The target was the acyl carrier protein of Actinomadura chibensis.

Target sequence: MVHISSKEGFAMSATFDTLADVLATRFKVDRSKIAPDTTLEEFEFDSLFIVELELVLGEQFGITIEEQTFTPEDTLESIVDLVEGRRAAAGLIS

Starting binder sequence: DDDDDDEIDDFLRRLFRRLRRRARRYSRRDLYDLFFRVARRRFRDEREARRYVRRHQRAFWRILFDDR

Here is the predicted structure of the unmutated complex.
Amino acid sequence: MVHISSKEGFAMSATFDTLADVLATRFKVDRSKIAPDTTLEEFEFDSLFIVELELVLGEQFGITIEEQTFTPEDTLESIVDLVEGRRAAAGLIS
Amino acid sequence: DDDDDDEIDDFLRRLFRRLRRRARRYSRRDLYDLFFRVARRRFRDEREARRYVRRHQRAFWRILFDDR
Repeated sequence: MVHISSKEGFAMSATFDTLADVLATRFKVDRSKIAPDTTLEEFEFDSLFIVELELVLGEQFGITIEEQTFTPEDTLESIVDLVEGRRAAAGLIS
Repeated sequence: DDDDDDEIDDFLRRLFRRLRRRARRYSRRDLYDLFFRVARRRFRDEREARRYVRRHQRAFWRILFDDR
């Protein structure tokens, strides 16, 4: 057994690309700092940023992200996983 | 241009309602900067975003601090 599908999941990371675009264009994050293992706190935003991000991503991906879902320690990869899981549950991706 | 524009955008209203319980933790400047940052997403011109924020600022404060 060794089905290393993580590489394949990243290769089709349209969700990650969209998240990166949101961070770069709406939140003015330097794209060089956007990586899957980057945490939200590494962007040095205040805690209001997380509240705004939850709503922005909910609209962007057509899902509901409840308040206090994200934490400063979350990586961008973990956020992508959450978003993709919510979209799959809503039938927005297969 | 619609300065008799519609009500405050639904997104902004939802955002401010989520902030209501947390608003007292932050300075009014931080909250104002958030409002301006979000309004800029709606307008490409910083002058227009600034005008929008000034126009709706009282409603913004009421949603955050005076729910009645």

All structures, and the effect of every sequence change, were computed predictions rather than measurements.

The first step combined D10R and Y26H in the binder, and the modelled interface improved. The starting design could not be placed reliably on the target, whereas the variant settled with its loop residue His26 against target Leu48. Arg10, in binder helix 1, made no lasting contact, and the effects of the two swaps could not be separated. The variant became the parent sequence, the best design so far and the basis for further swaps.

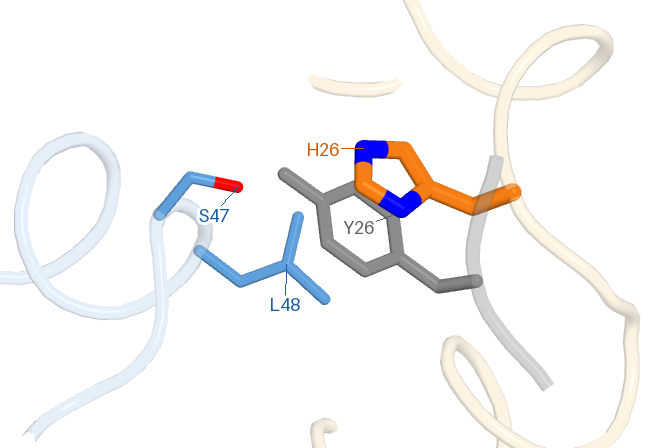
Y26H beside target Ser47 and Leu48, with the old side chain in gray, the new one in orange and target residues in blue. The close-ups each come from a single predicted structure, whose polar contacts are dashed; only those that persist from model to model count as bonds in the text.

E7T, R22E and R41Y together scored below the parent sequence and were discarded. Binder Glu7 had been free of contacts, but Arg22 and Arg41 had formed salt bridges with target Glu67 and Glu52, respectively. The variant had no dependable binding position, plausibly because both pairings were removed and one arginine became an acid.

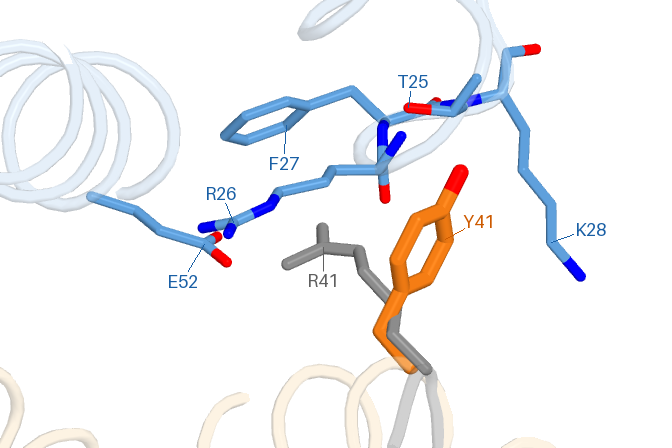
R41Y laid onto the earlier pose, near target Arg26, Phe27 and Glu52.

With L34F, computed binding went up, and the swap was kept. Both side chains rested against target Leu48 from binder helix 2. The partner was unchanged, so the broader aromatic ring may simply have covered this hydrophobic residue more fully.

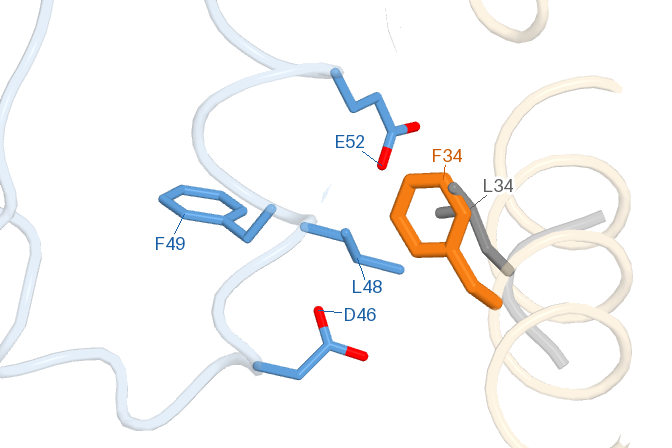
L34F with target Asp46, Leu48, Phe49 and Glu52.

The next swap, L19Y, had a strongly negative predicted effect and was dropped. Leu19, in binder helix 1, had packed against target Val51, and with tyrosine the binder no longer docked convincingly. A larger ring with a polar tip probably fitted this nonpolar contact poorly.

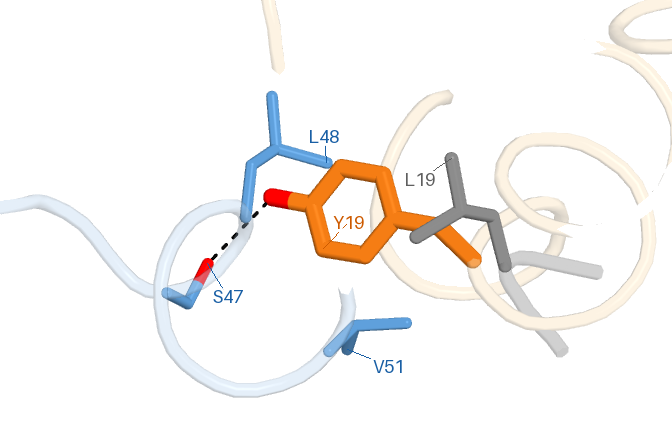
L19Y near target Ser47, Leu48 and Val51.

The R22I variant was predicted to bind better and became the parent sequence. Binder Arg22 had lain against target Val51, whereas Ile22 met Ser47 and Leu48, and binder Leu31 also reached Leu48. Binder Arg18 lost its contacts with target Val51, Glu54 and Glu66, which suggested that fuller hydrophobic cover around Leu48 outweighed that cost.

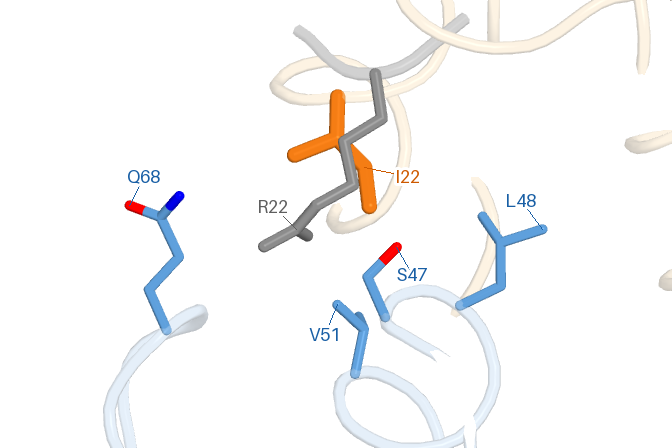
R22I among target Ser47, Leu48, Val51 and Gln68.

H26Y, D33R and F43L jointly improved the modelled interface and were carried forward. The restored binder Tyr26 still touched target Leu48 but lacked the histidine's hydrogen bond to Ser47, while binder positions 33 and 43 had no steady contacts before or after. Binder Arg18 regained target Val51 and its salt bridge to Glu54, and binder Arg42 replaced Arg14 as the partner of target Glu59. The gain may have been indirect and could not be assigned to one swap.

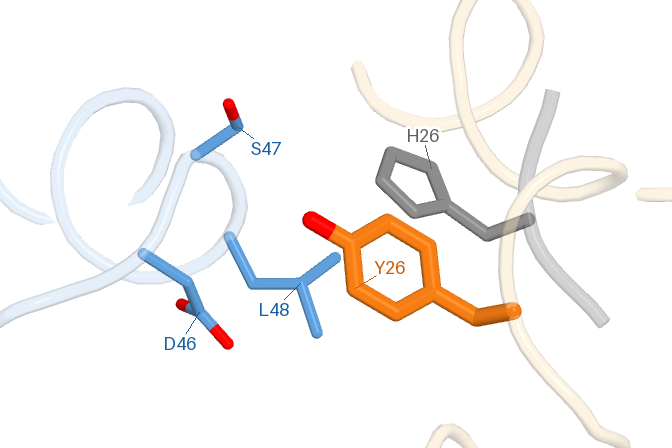
H26Y beside target Asp46, Ser47 and Leu48.

When L15Y, R18K and Y26T were introduced, computed binding went down sharply, and the parent sequence stood. Binder Leu15 had packed against target Val51, Glu52 and Leu55, and Tyr26 against Leu48. Binder Arg18 had lain across target Val51, Leu55, Glu66 and Glu67, pairing with Glu54 and hydrogen bonding to the Ile65 backbone. No reliable complex remained. Lysine keeps the charge but lacks arginine's broad bonding group, although crowding at position 15 or the lost ring at 26 could equally have been responsible.

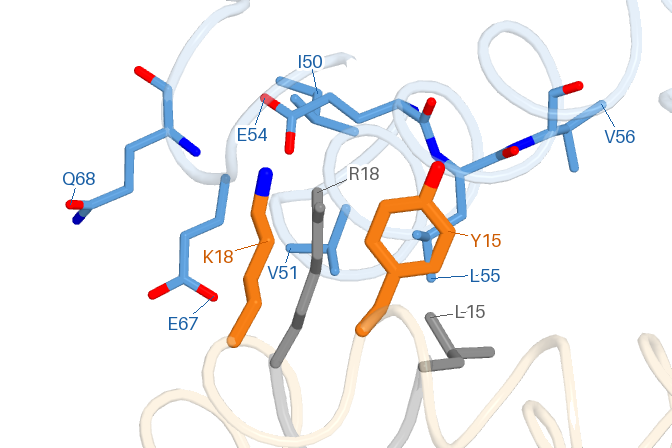
R18K and L15Y laid onto the earlier pose, near target Val51, Glu54, Leu55 and Glu67.

Y26H, R42L and R47E left predicted binding essentially unchanged and were not adopted. Binder His26 hydrogen bonded to target Ser47 again, and binder position 47 remained without contacts. Replacing binder Arg42 removed both a salt bridge to target Glu59 and a likely repulsion from target Arg26. Binder Arg14 took over Glu59, while Arg18 lost its bridge to Glu54, so gains and losses may have cancelled.

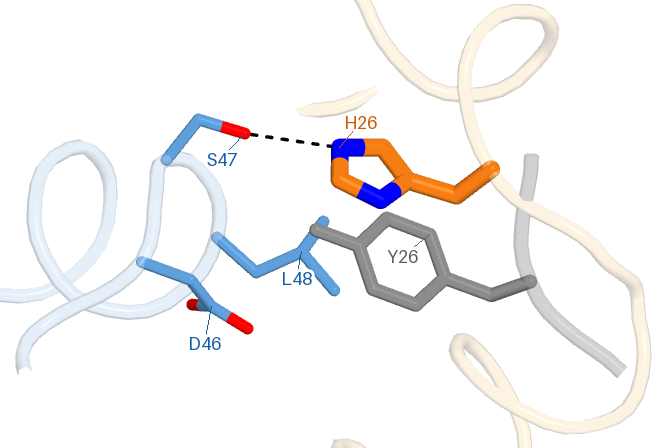
Y26H with target Asp46, Ser47 and Leu48.

A step combining F11L, L19V and F34G scored far below the parent sequence and was set aside. Binder Phe11 had covered target Leu55 and Val56, but Leu11 held no steady contact. Binder Phe34 had pressed against target Leu48 and Glu52, whereas Gly34 only grazed Asp46 and Leu48. Since binder Val19 retained the contacts with Leu48 and Val51, the missing rings seemed the likelier cause.

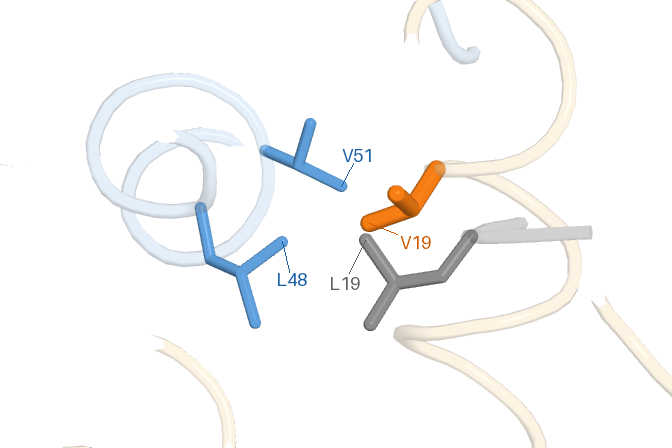
L19V beside target Leu48 and Val51.

With R14Y, R21Y and F34W, the modelled interface deteriorated severely, and none was kept. Binder Arg14 had leaned on target Leu55, Arg21 had paired with Glu67, and Phe34 had sat against Leu48 and Glu52. The variant's placement was uncertain. The lost charges or an oversized tryptophan might have explained this, but the step did not distinguish them.

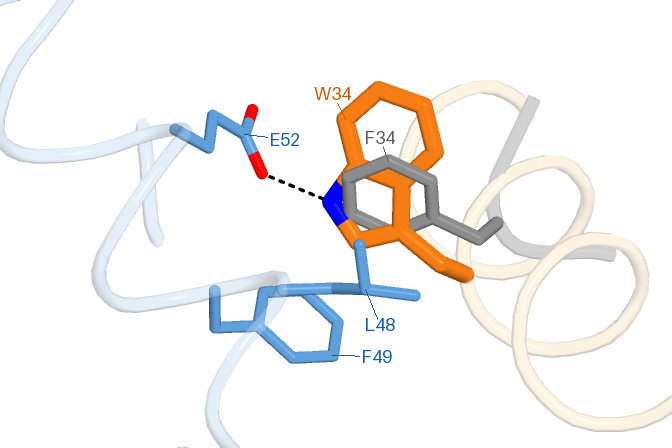
F34W near target Leu48, Phe49 and Glu52.

Y26F alone had a negative predicted effect, so tyrosine stayed. The binder's ring still met target Leu48, but the salt bridges from binder Arg18 to Glu54 and from Arg42 to Glu59 disappeared, while Arg14 gained one to Glu59. Only a hydroxyl had been removed, suggesting that a polar group on this loop helped to seat the binder, though the local contacts did not show how.

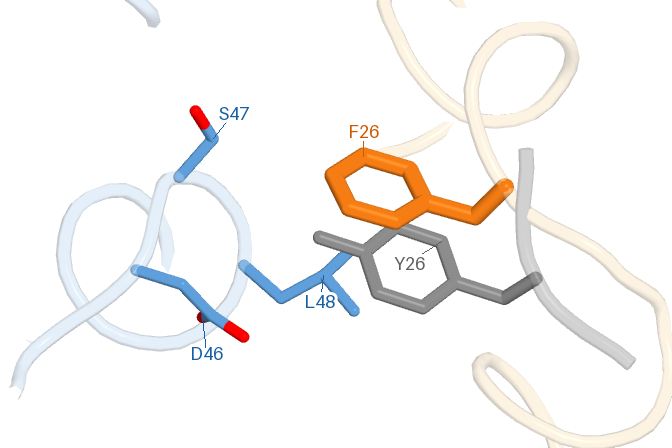
Y26F with target Asp46, Ser47 and Leu48.

The variant carrying L15Y and V38S was predicted to bind much worse and was rejected. Binder Leu15 and Val38 had both touched target Glu52, with Leu15 also covering Val51 and Leu55. As in the earlier step containing L15Y, no trustworthy docking emerged. This pointed to limited room at position 15, although tyrosine had not been tested there alone.

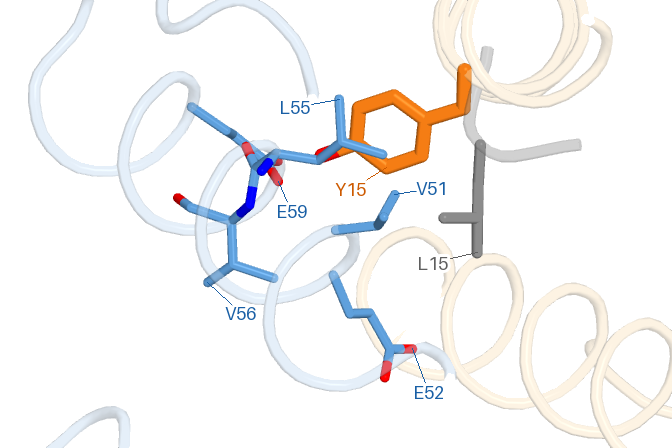
L15Y among target Val51, Glu52, Leu55, Val56 and Glu59.

R14W, R21L and Y26F sent computed binding steeply down and were not retained. Binder Trp14 reached beyond target Leu55 to Val56 and Glu59, and Phe26 touched Ser47 as well as Leu48. However, binder Leu21 lost the arginine's salt bridge to target Glu67, Phe11 left Leu55, and Leu15 left both Val51 and Leu55. The new contacts apparently did not make up for those lost.

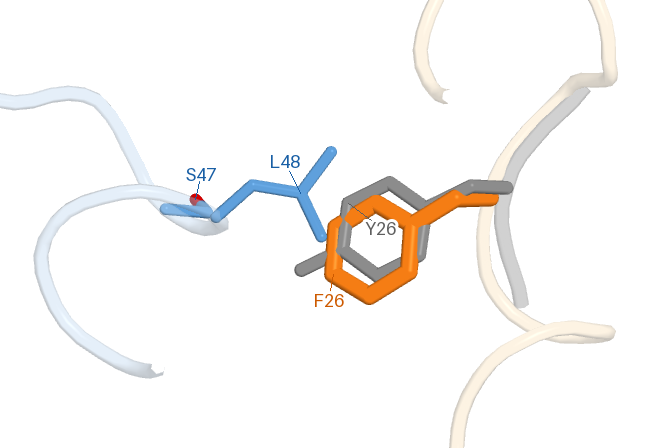
Y26F near target Ser47 and Leu48, with the old binder laid onto the new pose.

On its own, R14W scored below the parent sequence and was discarded. Binder Trp14 again spread over target Leu55, Val56 and Glu59, and binder Phe11 and Leu15 lost the same contacts as before. The bulky indole therefore appeared to displace its neighbours from the hydrophobic patch. The penalty was smaller than in the preceding step, implying a further cost from R21L, Y26F or both.

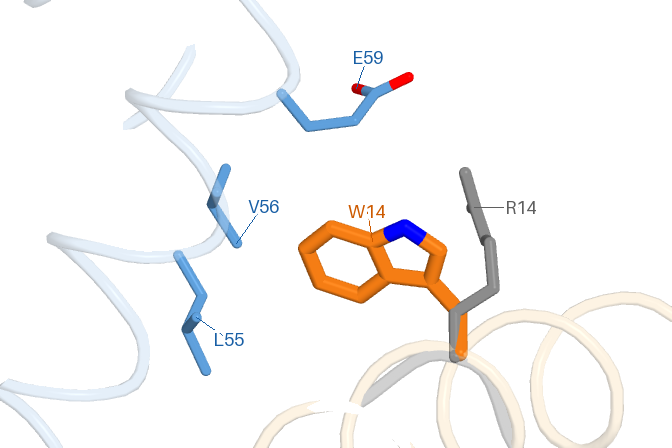
R14W near target Leu55, Val56 and Glu59, with the old binder laid onto the new pose.

The predicted effect of F35L, R41K and R44G was positive, and all three entered the parent sequence. Binder Lys41 preserved the salt bridge to target Glu52 and exchanged arginine's packing against Arg26 and Phe27 for a hydrogen bond to the Arg26 backbone. Binder Arg37 also gained contact with target Phe49. Lysine may have suited this site better, but binder positions 35 and 44, despite having no steady contacts, could have contributed through the fold.

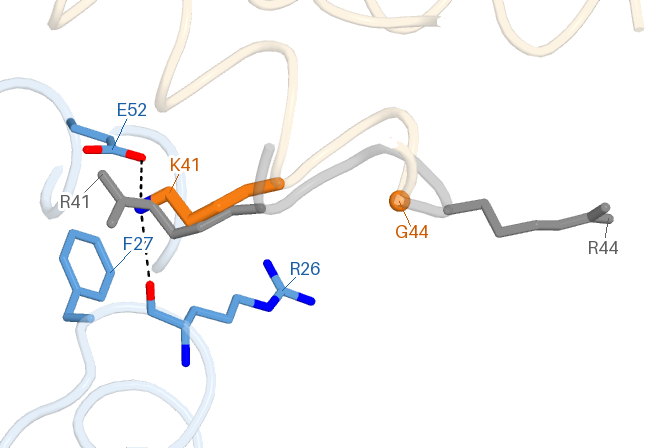
R41K and R44G with target Arg26, Phe27 and Glu52.

D5E scored about level with the parent sequence and was not kept. Neither acidic side chain, near the start of binder helix 1, engaged the target, consistent with a neutral swap.

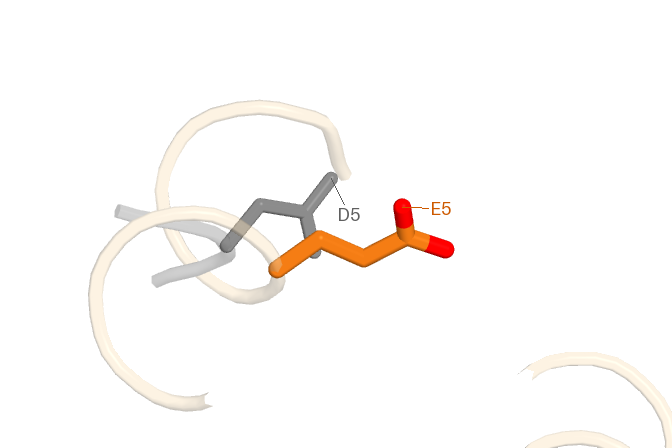
D5E, with no target residue close enough to be drawn.

The best design was thus the one produced by F35L, R41K and R44G, which also carried D10R, R22I, D33R, L34F and F43L. It scored far above the starting design and had a confidently modelled interface.

Final binder sequence: DDDDDDEIDRFLRRLFRRLRRIARRYSRRDLYRFLFRVARKRLGDEREARRYVRRHQRAFWRILFDDR

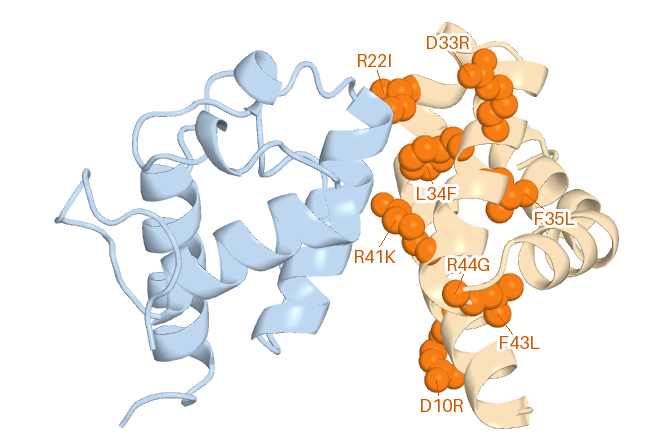
The final complex, with the target in pale blue, the binder in pale orange and side chains that differ from the start as orange spheres.

Overall, the predictions favoured a binder that covered the target's hydrophobic strip of Leu48, Val51, Leu55 and Val56 with closely fitted side chains. Binder Phe11, Leu15 and Leu19 supplied this cover along helix 1, while Ile22, Tyr26 and Phe34 gathered around Leu48. Single swaps supported isoleucine over arginine at position 22, phenylalanine over leucine at 34, and leucine over tyrosine at 19. Position 26 appeared to prefer a ring with a polar group, and in the final model Tyr26 hydrogen bonded to the backbone of target Ser47.

Around this strip, the favoured design met the target's acids with positive charges: binder Arg18 with Glu54, Arg21 with Glu67, Lys41 with Glu52 and Arg42 with Glu59, although Arg42 seemed replaceable. The predictions argued against tryptophan at binder position 14, tyrosine at 19 and removal of the hydroxyl at 26. Less certainly, because the swaps came in groups, they also disfavoured tyrosine at 15, smaller residues at 11 and 34, tryptophan at 34, and loss of the positive charge at 21 or 41.